# An antibody meets a PsbP domain, side chain by side chain

The starting design is an antibody Fv modelled against a PsbP C-terminal domain-containing protein from Chloracidobacterium, with both VH and VL touching the target.

Target sequence: MMRHLWCGILLVTLWLAGTAAGTHTACAQEKTEPNARAASPPEVVSEVLGIRFTKPDRLWTVLNEEDSSLPKLVCLAEESDTWSPRFAVLALPSIIMPNGMEARLRQVKISYADNRRLAQSQDTADIAASQLRILKFEKTTFAGRDAMLFVYEISGEKNYRTVEYGFSYQNNFYIVQAAAPTELWEKPEGAAMFDRSFKSFSFLKSSSRK

Starting design: VH: QVQLQESGPGLVKPSETLSLTCTVSGFTSSIYADHWVRQAPGKGLEWLGVIWLGEVSFYNTPFTSRLTISVDTSKNQFSLKLSSVTAADTAVYYCARYDINAKYHWGQGTLVTVSS VL: EIVLTQSPDFQSVTPKEKVTITCRASQSVDNLLHWYQQKPDQSPKLLIKHATTLQSGIPSRFSGSGSGTDFTLTINSLEAEDAATYYCQQYDSVPYTFGQGTKLEIK

Numbering runs sequentially along each chain. Antibody residues are marked VH or VL, and unmarked residues belong to the target.

The Fv straddles the target's Leu92 to Asn99 stretch. VH Tyr98 and VL Tyr91 meet Ile95, while VH Trp52 hydrogen-bonds to the backbone of Ile96. CDR-H2 also lies along the following helix, around Ala103 and Arg106, and VL His50 hydrogen-bonds to Asn171 in a separate loop.

Each design is built on, and compared with, the best so far, called the template. All structures and outcomes here are predictions, untested by experiment.

## CDR-H2 and CDR-H3

Q: Is VH Val56Phe a gain, a loss or neutral for predicted binding?

A: A loss. The valine rests against Ala103, Arg106 and Gln107. With phenylalanine, the antibody cannot be placed reliably, so new contacts are unknown. The ring may be too bulky to sit against this helix.

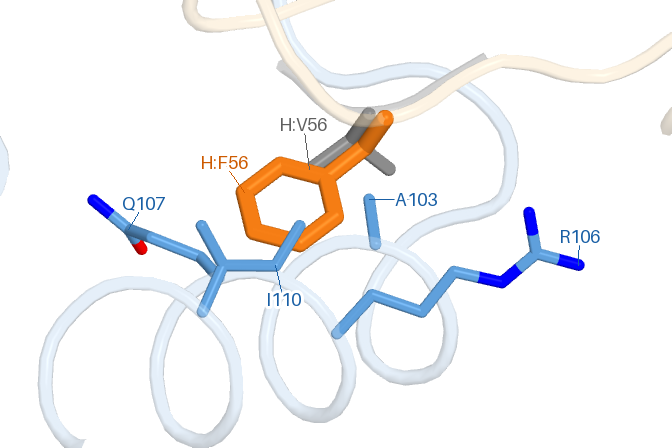
VH Val56Phe, laid onto the template's pose near Ala103, Arg106 and Gln107, with the old side chain gray, the new one orange and target residues blue. Each close-up shows one of several predicted models, with close polar atoms joined by dashes; the text follows the consensus of the predictions, so the two can differ.

Q: Are VH Tyr98Gly and VH Tyr104Arg, together, neutral for modelled binding?

A: No, they are detrimental. VH Tyr98 presses on Ile95, which VH Tyr104 only grazes, and the new complex is uncertain. Removing a ring or bringing a charge near this nonpolar residue could each be costly.

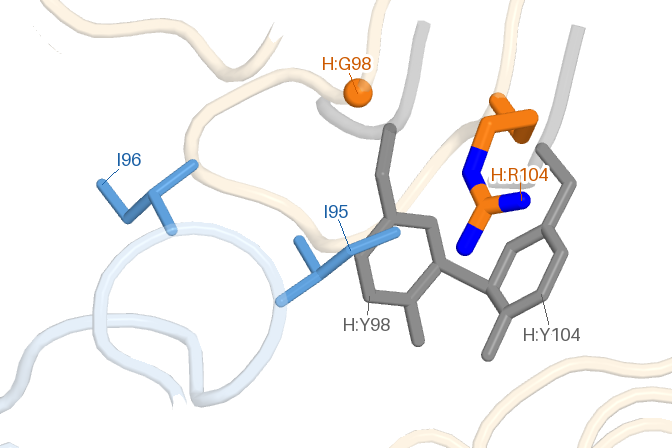
VH Tyr98Gly and VH Tyr104Arg beside Ile95 and Ile96.

## Around CDR-L3 and Asn99

Q: Does VL Val94Ile enhance predicted binding?

A: No, it diminishes it. Valine leans on Asn99, whereas isoleucine yields no dependable binding geometry. It adds nonpolar bulk beside a polar amide, which may be a poor match.

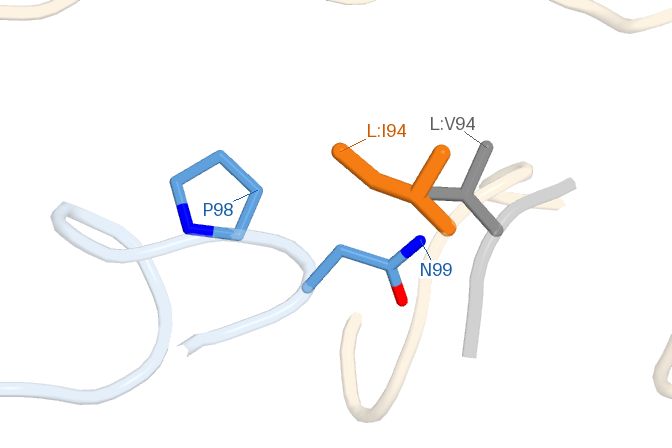
VL Val94Ile next to Pro98 and Asn99.

Q: With VL Val94Thr, is computed binding stronger or weaker?

A: Much stronger. Threonine keeps valine's contact with Asn99 and adds hydrogen bonds to it through both backbone and side chain. The two residues are nearly the same shape, with a hydroxyl replacing a methyl, so polarity is the likely advantage. This design becomes the template.

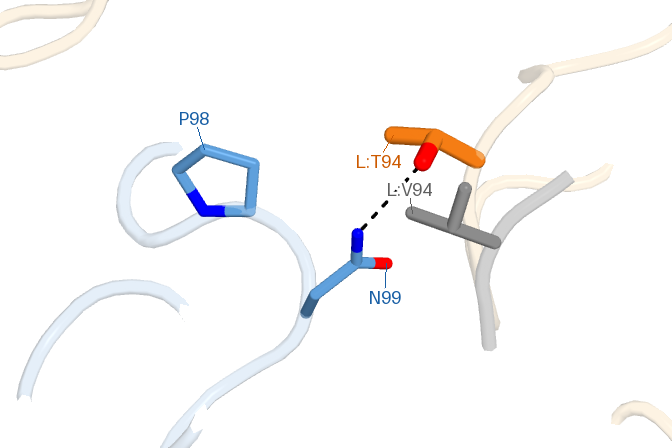
VL Val94Thr next to Pro98 and Asn99.

Q: Do VH Ser57Thr and VL Ser93Lys add up to a predicted gain, a loss or neither?

A: A gain, and both are carried forward. VH position 57 keeps its backbone hydrogen bond to Arg106, and VL position 93 only brushes Asn99 before and after. The contacts do not explain the improvement or show which change supplies it.

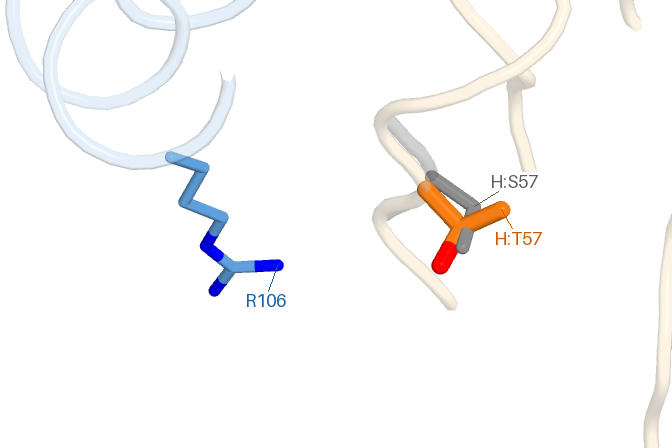
VH Ser57Thr alongside Arg106.

## Across the VH loops

Q: Is pairing VH Ser30Glu with VH Ile100Val neutral as far as predicted binding goes?

A: Yes, about neutral. VH position 30 trades a faint contact with Ser69 for one with Ala20. VH Ile100 lies against Leu92 and Pro93, while the smaller valine meets Ser69, Pro93 and Ile96. Elsewhere, VL His50 loses its hydrogen bond to Asn171. These shifts may cancel out, and the template stays.

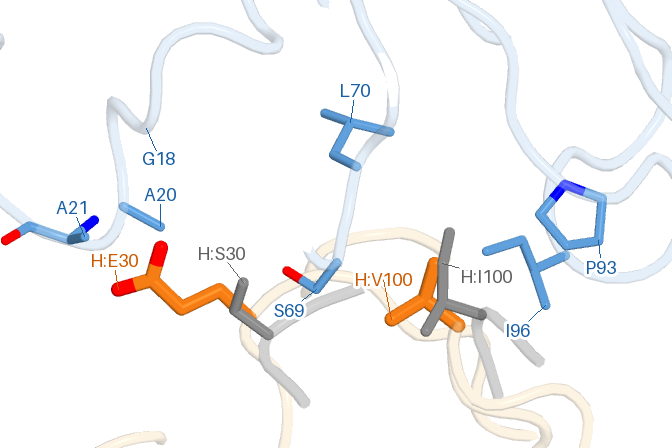
VH Ile100Val and VH Ser30Glu with Ala20, Ser69, Pro93 and Ile96.

Q: Is modelled binding enhanced by VH Val56Phe plus VH Tyr98Ile?

A: No, it is greatly diminished. The original residues cover the helix and Ile95 respectively, and no trustworthy arrangement emerges for their replacements. The phenylalanine is unfavorable alone on the earlier template, so the isoleucine's share of the loss is unclear.

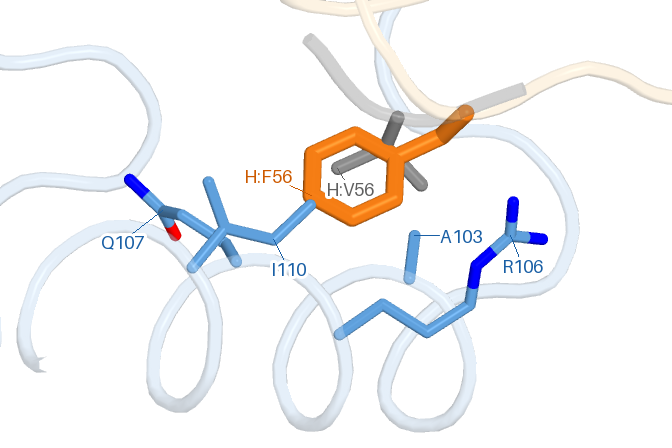
VH Val56Phe facing Ala103, Arg106, Gln107 and Ile110.

Q: Stronger or weaker: what is expected of binding with VH Trp52Arg and VH Tyr98Phe?

A: Far weaker. Besides its hydrogen bond to Ile96, the tryptophan spreads across Met97, Pro98, Ala103 and Gln107. A flexible, charged arginine probably cannot stand in for that flat ring. However, the tyrosine on Ile95 also loses its hydroxyl, and the new contacts are unresolved, so neither change can be singled out.

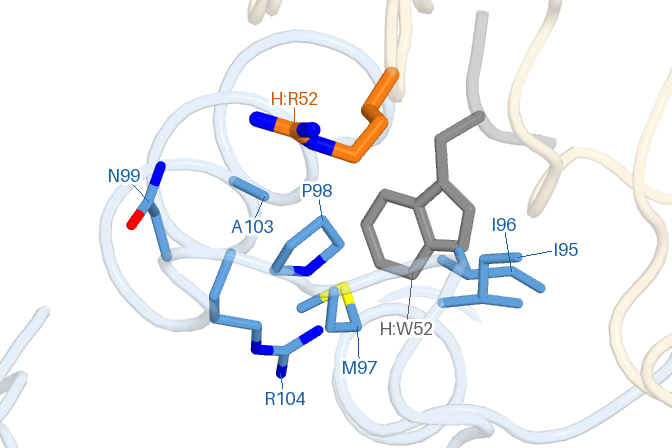
VH Trp52Arg among Ile96, Met97, Pro98 and Ala103.

Q: Gain, loss or neutral: how do VH Ser30Met and VH Tyr104Val affect computed binding?

A: They bring a gain, and both join the template. VH position 30 gives up its light touch on Ser69 and finds no consistent partner. VH position 104 goes from no lasting contact to grazing Ile95. Such marginal contacts leave the result unexplained.

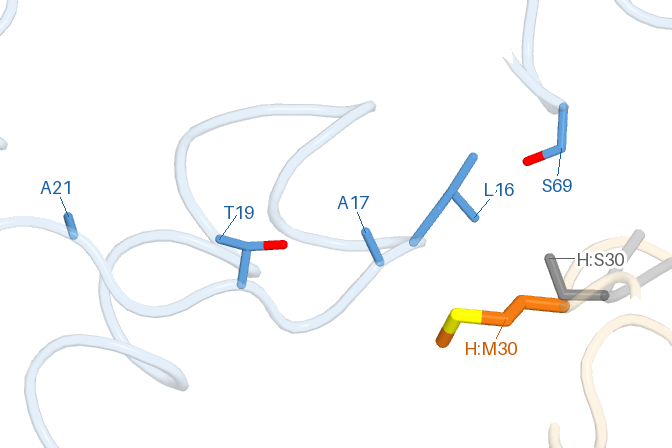
VH Ser30Met with Leu16, Ala17, Thr19, Ala21 and Ser69.

Q: Is combining VH Val56Tyr with VH Phe58Glu neutral for predicted binding?

A: No, it is highly detrimental. VH Phe58 spans Pro98, Asn99, Glu102, Ala103 and Arg106, next to the valine's patch of helix. The model gives no clear placement for the variant. Glutamate removes a broad ring and might repel Glu102, while tyrosine may crowd the helix.

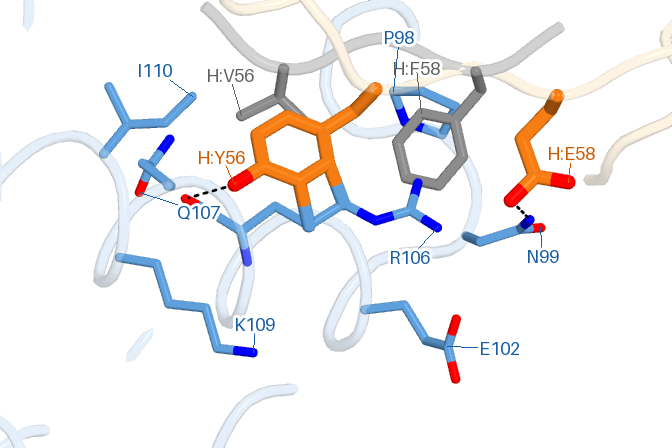
VH Phe58Glu and VH Val56Tyr near Pro98, Glu102, Arg106 and Gln107.

Q: Does VH Val56Gln enhance modelled binding?

A: No, it diminishes it sharply. Valine's fit against Ala103, Arg106 and Gln107 gives way to an uncertain complex. Since the longer, polar glutamine fares poorly, as do the aromatic designs, this site seems to prefer something compact and nonpolar.

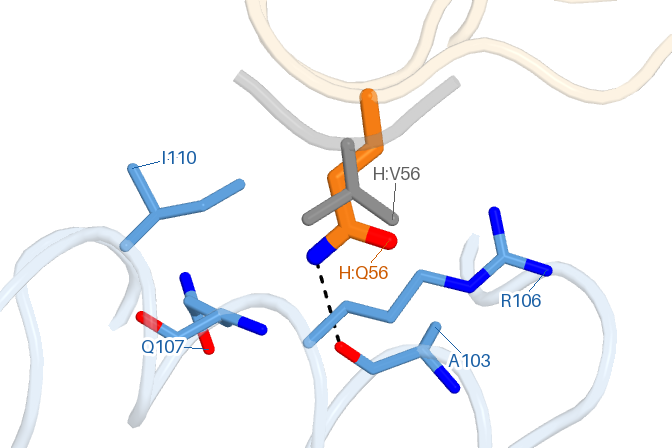
VH Val56Gln facing Ala103, Arg106, Gln107 and Ile110.

## VH Asp99, VL His50 and VH Phe58

Q: Do VH Asp99Tyr and VL His50Thr make predicted binding stronger or weaker?

A: Much weaker. The aspartate skims Pro93 and Ile96, and the tyrosine skims Ile95 and Ile96. Threonine preserves histidine's packing and hydrogen bond with Asn171, but VL Asn31 loses its own bond to that residue. This may contribute to the loss, which comes despite VH Ile100 gaining contact with Ile96.

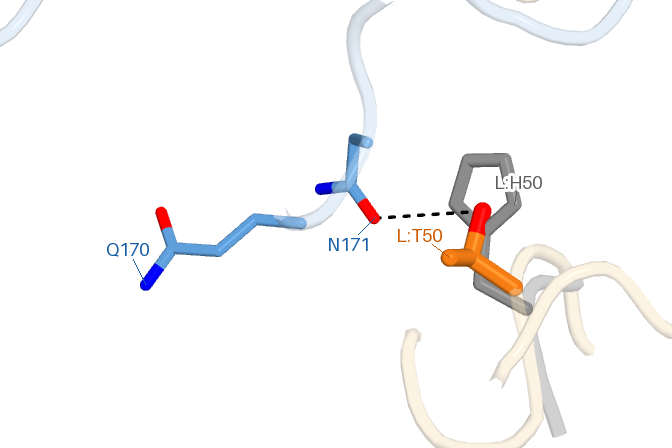
VL His50Thr beside Gln170 and Asn171.

Q: Does VH Asp99Glu count as a gain, a loss or neutral for computed binding?

A: A loss. Glutamate keeps the charge on a longer arm and, of aspartate's faint contacts, retains only Ile96. VH Ile31 gains packing against Ile96, and VH Ile100 against Ser69 and Ile96, so the contacts do not account for the decline.

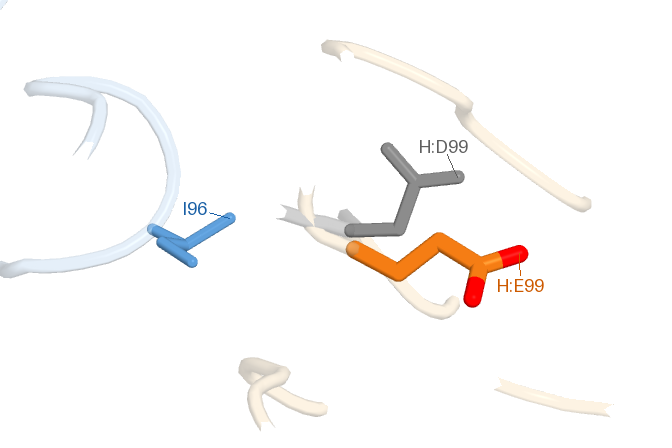
VH Asp99Glu near Ile96.

Q: Is VH Phe58Tyr a neutral change for predicted binding?

A: Yes, roughly neutral. The ring still covers Pro98, Asn99 and Ala103, giving up Glu102 and Arg106 while adding a hydrogen bond to the Ala103 backbone. VH Ile31 also picks up Leu70. It looks like an even trade, and the template is unchanged.

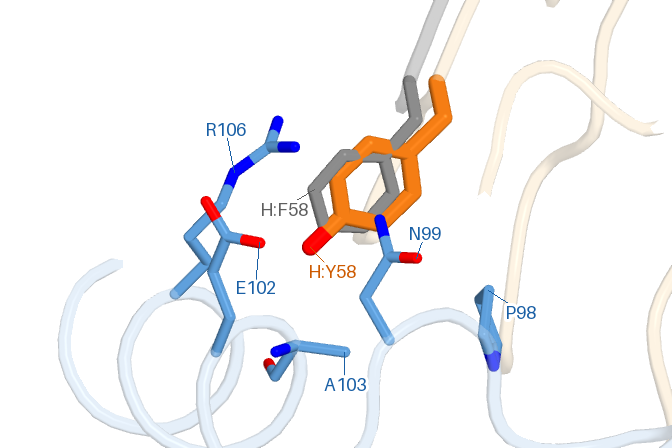
VH Phe58Tyr with Pro98, Asn99, Glu102, Ala103 and Arg106.

Q: Is binding expected to be enhanced by VH Asp99Asn?

A: No, diminished. Asparagine is about aspartate's size but uncharged, and it brushes Ile96 while no longer reaching Pro93. Taken with glutamate, this suggests that both length and charge matter, perhaps for the shape of CDR-H3, though the contacts cannot confirm that.

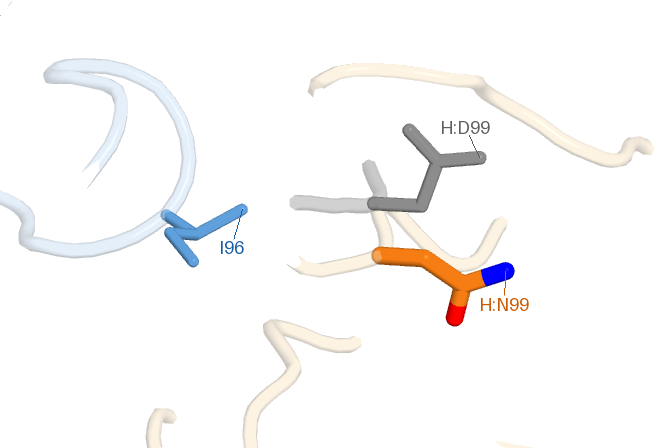
VH Asp99Asn near Ile96.

## The whole interface

The best design overall carries VH Ser30Met, VH Ser57Thr, VH Tyr104Val, VL Ser93Lys and VL Val94Thr. Its predicted binding is far better than the starting design's, and its interface is modelled with confidence.

Final design: VH: QVQLQESGPGLVKPSETLSLTCTVSGFTSMIYADHWVRQAPGKGLEWLGVIWLGEVTFYNTPFTSRLTISVDTSKNQFSLKLSSVTAADTAVYYCARYDINAKVHWGQGTLVTVSS VL: EIVLTQSPDFQSVTPKEKVTITCRASQSVDNLLHWYQQKPDQSPKLLIKHATTLQSGIPSRFSGSGSGTDFTLTINSLEAEDAATYYCQQYDKTPYTFGQGTKLEIK

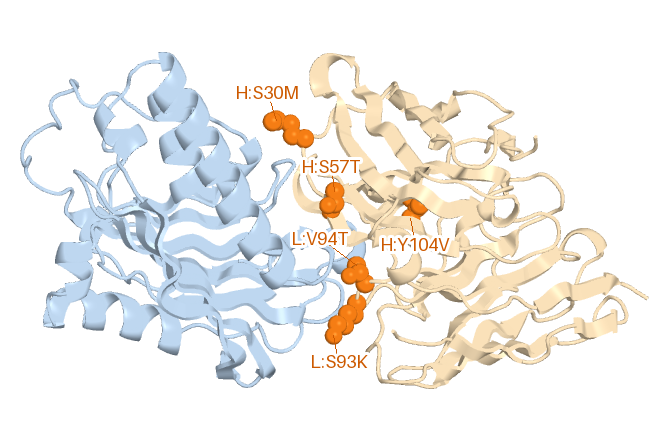
The final complex, with the target pale blue, the antibody pale orange and side chains that differ from the start as orange spheres.

The predictions favor nonpolar and aromatic cover from Ile95 to the helix. That means VH Tyr98 and VL Tyr91 on Ile95, VH Trp52 across the center, a compact valine at VH 56, and phenylalanine or tyrosine at VH 58.

At the target's asparagines, they favor hydrogen-bond partners. Threonine at VL 94, facing Asn99, gives the clearest gain from a single change, while VL Asn31 and VL His50 engage Asn171. The other retained changes help as pairs, with no evident explanation in their contacts.

The predictions argue against longer side chains at VH 56, extra nonpolar bulk at VL 94, and replacing VH Asp99, however little it touches the target. Charged replacements for VH Trp52 or VH Phe58 also look risky, though each appears only alongside another change.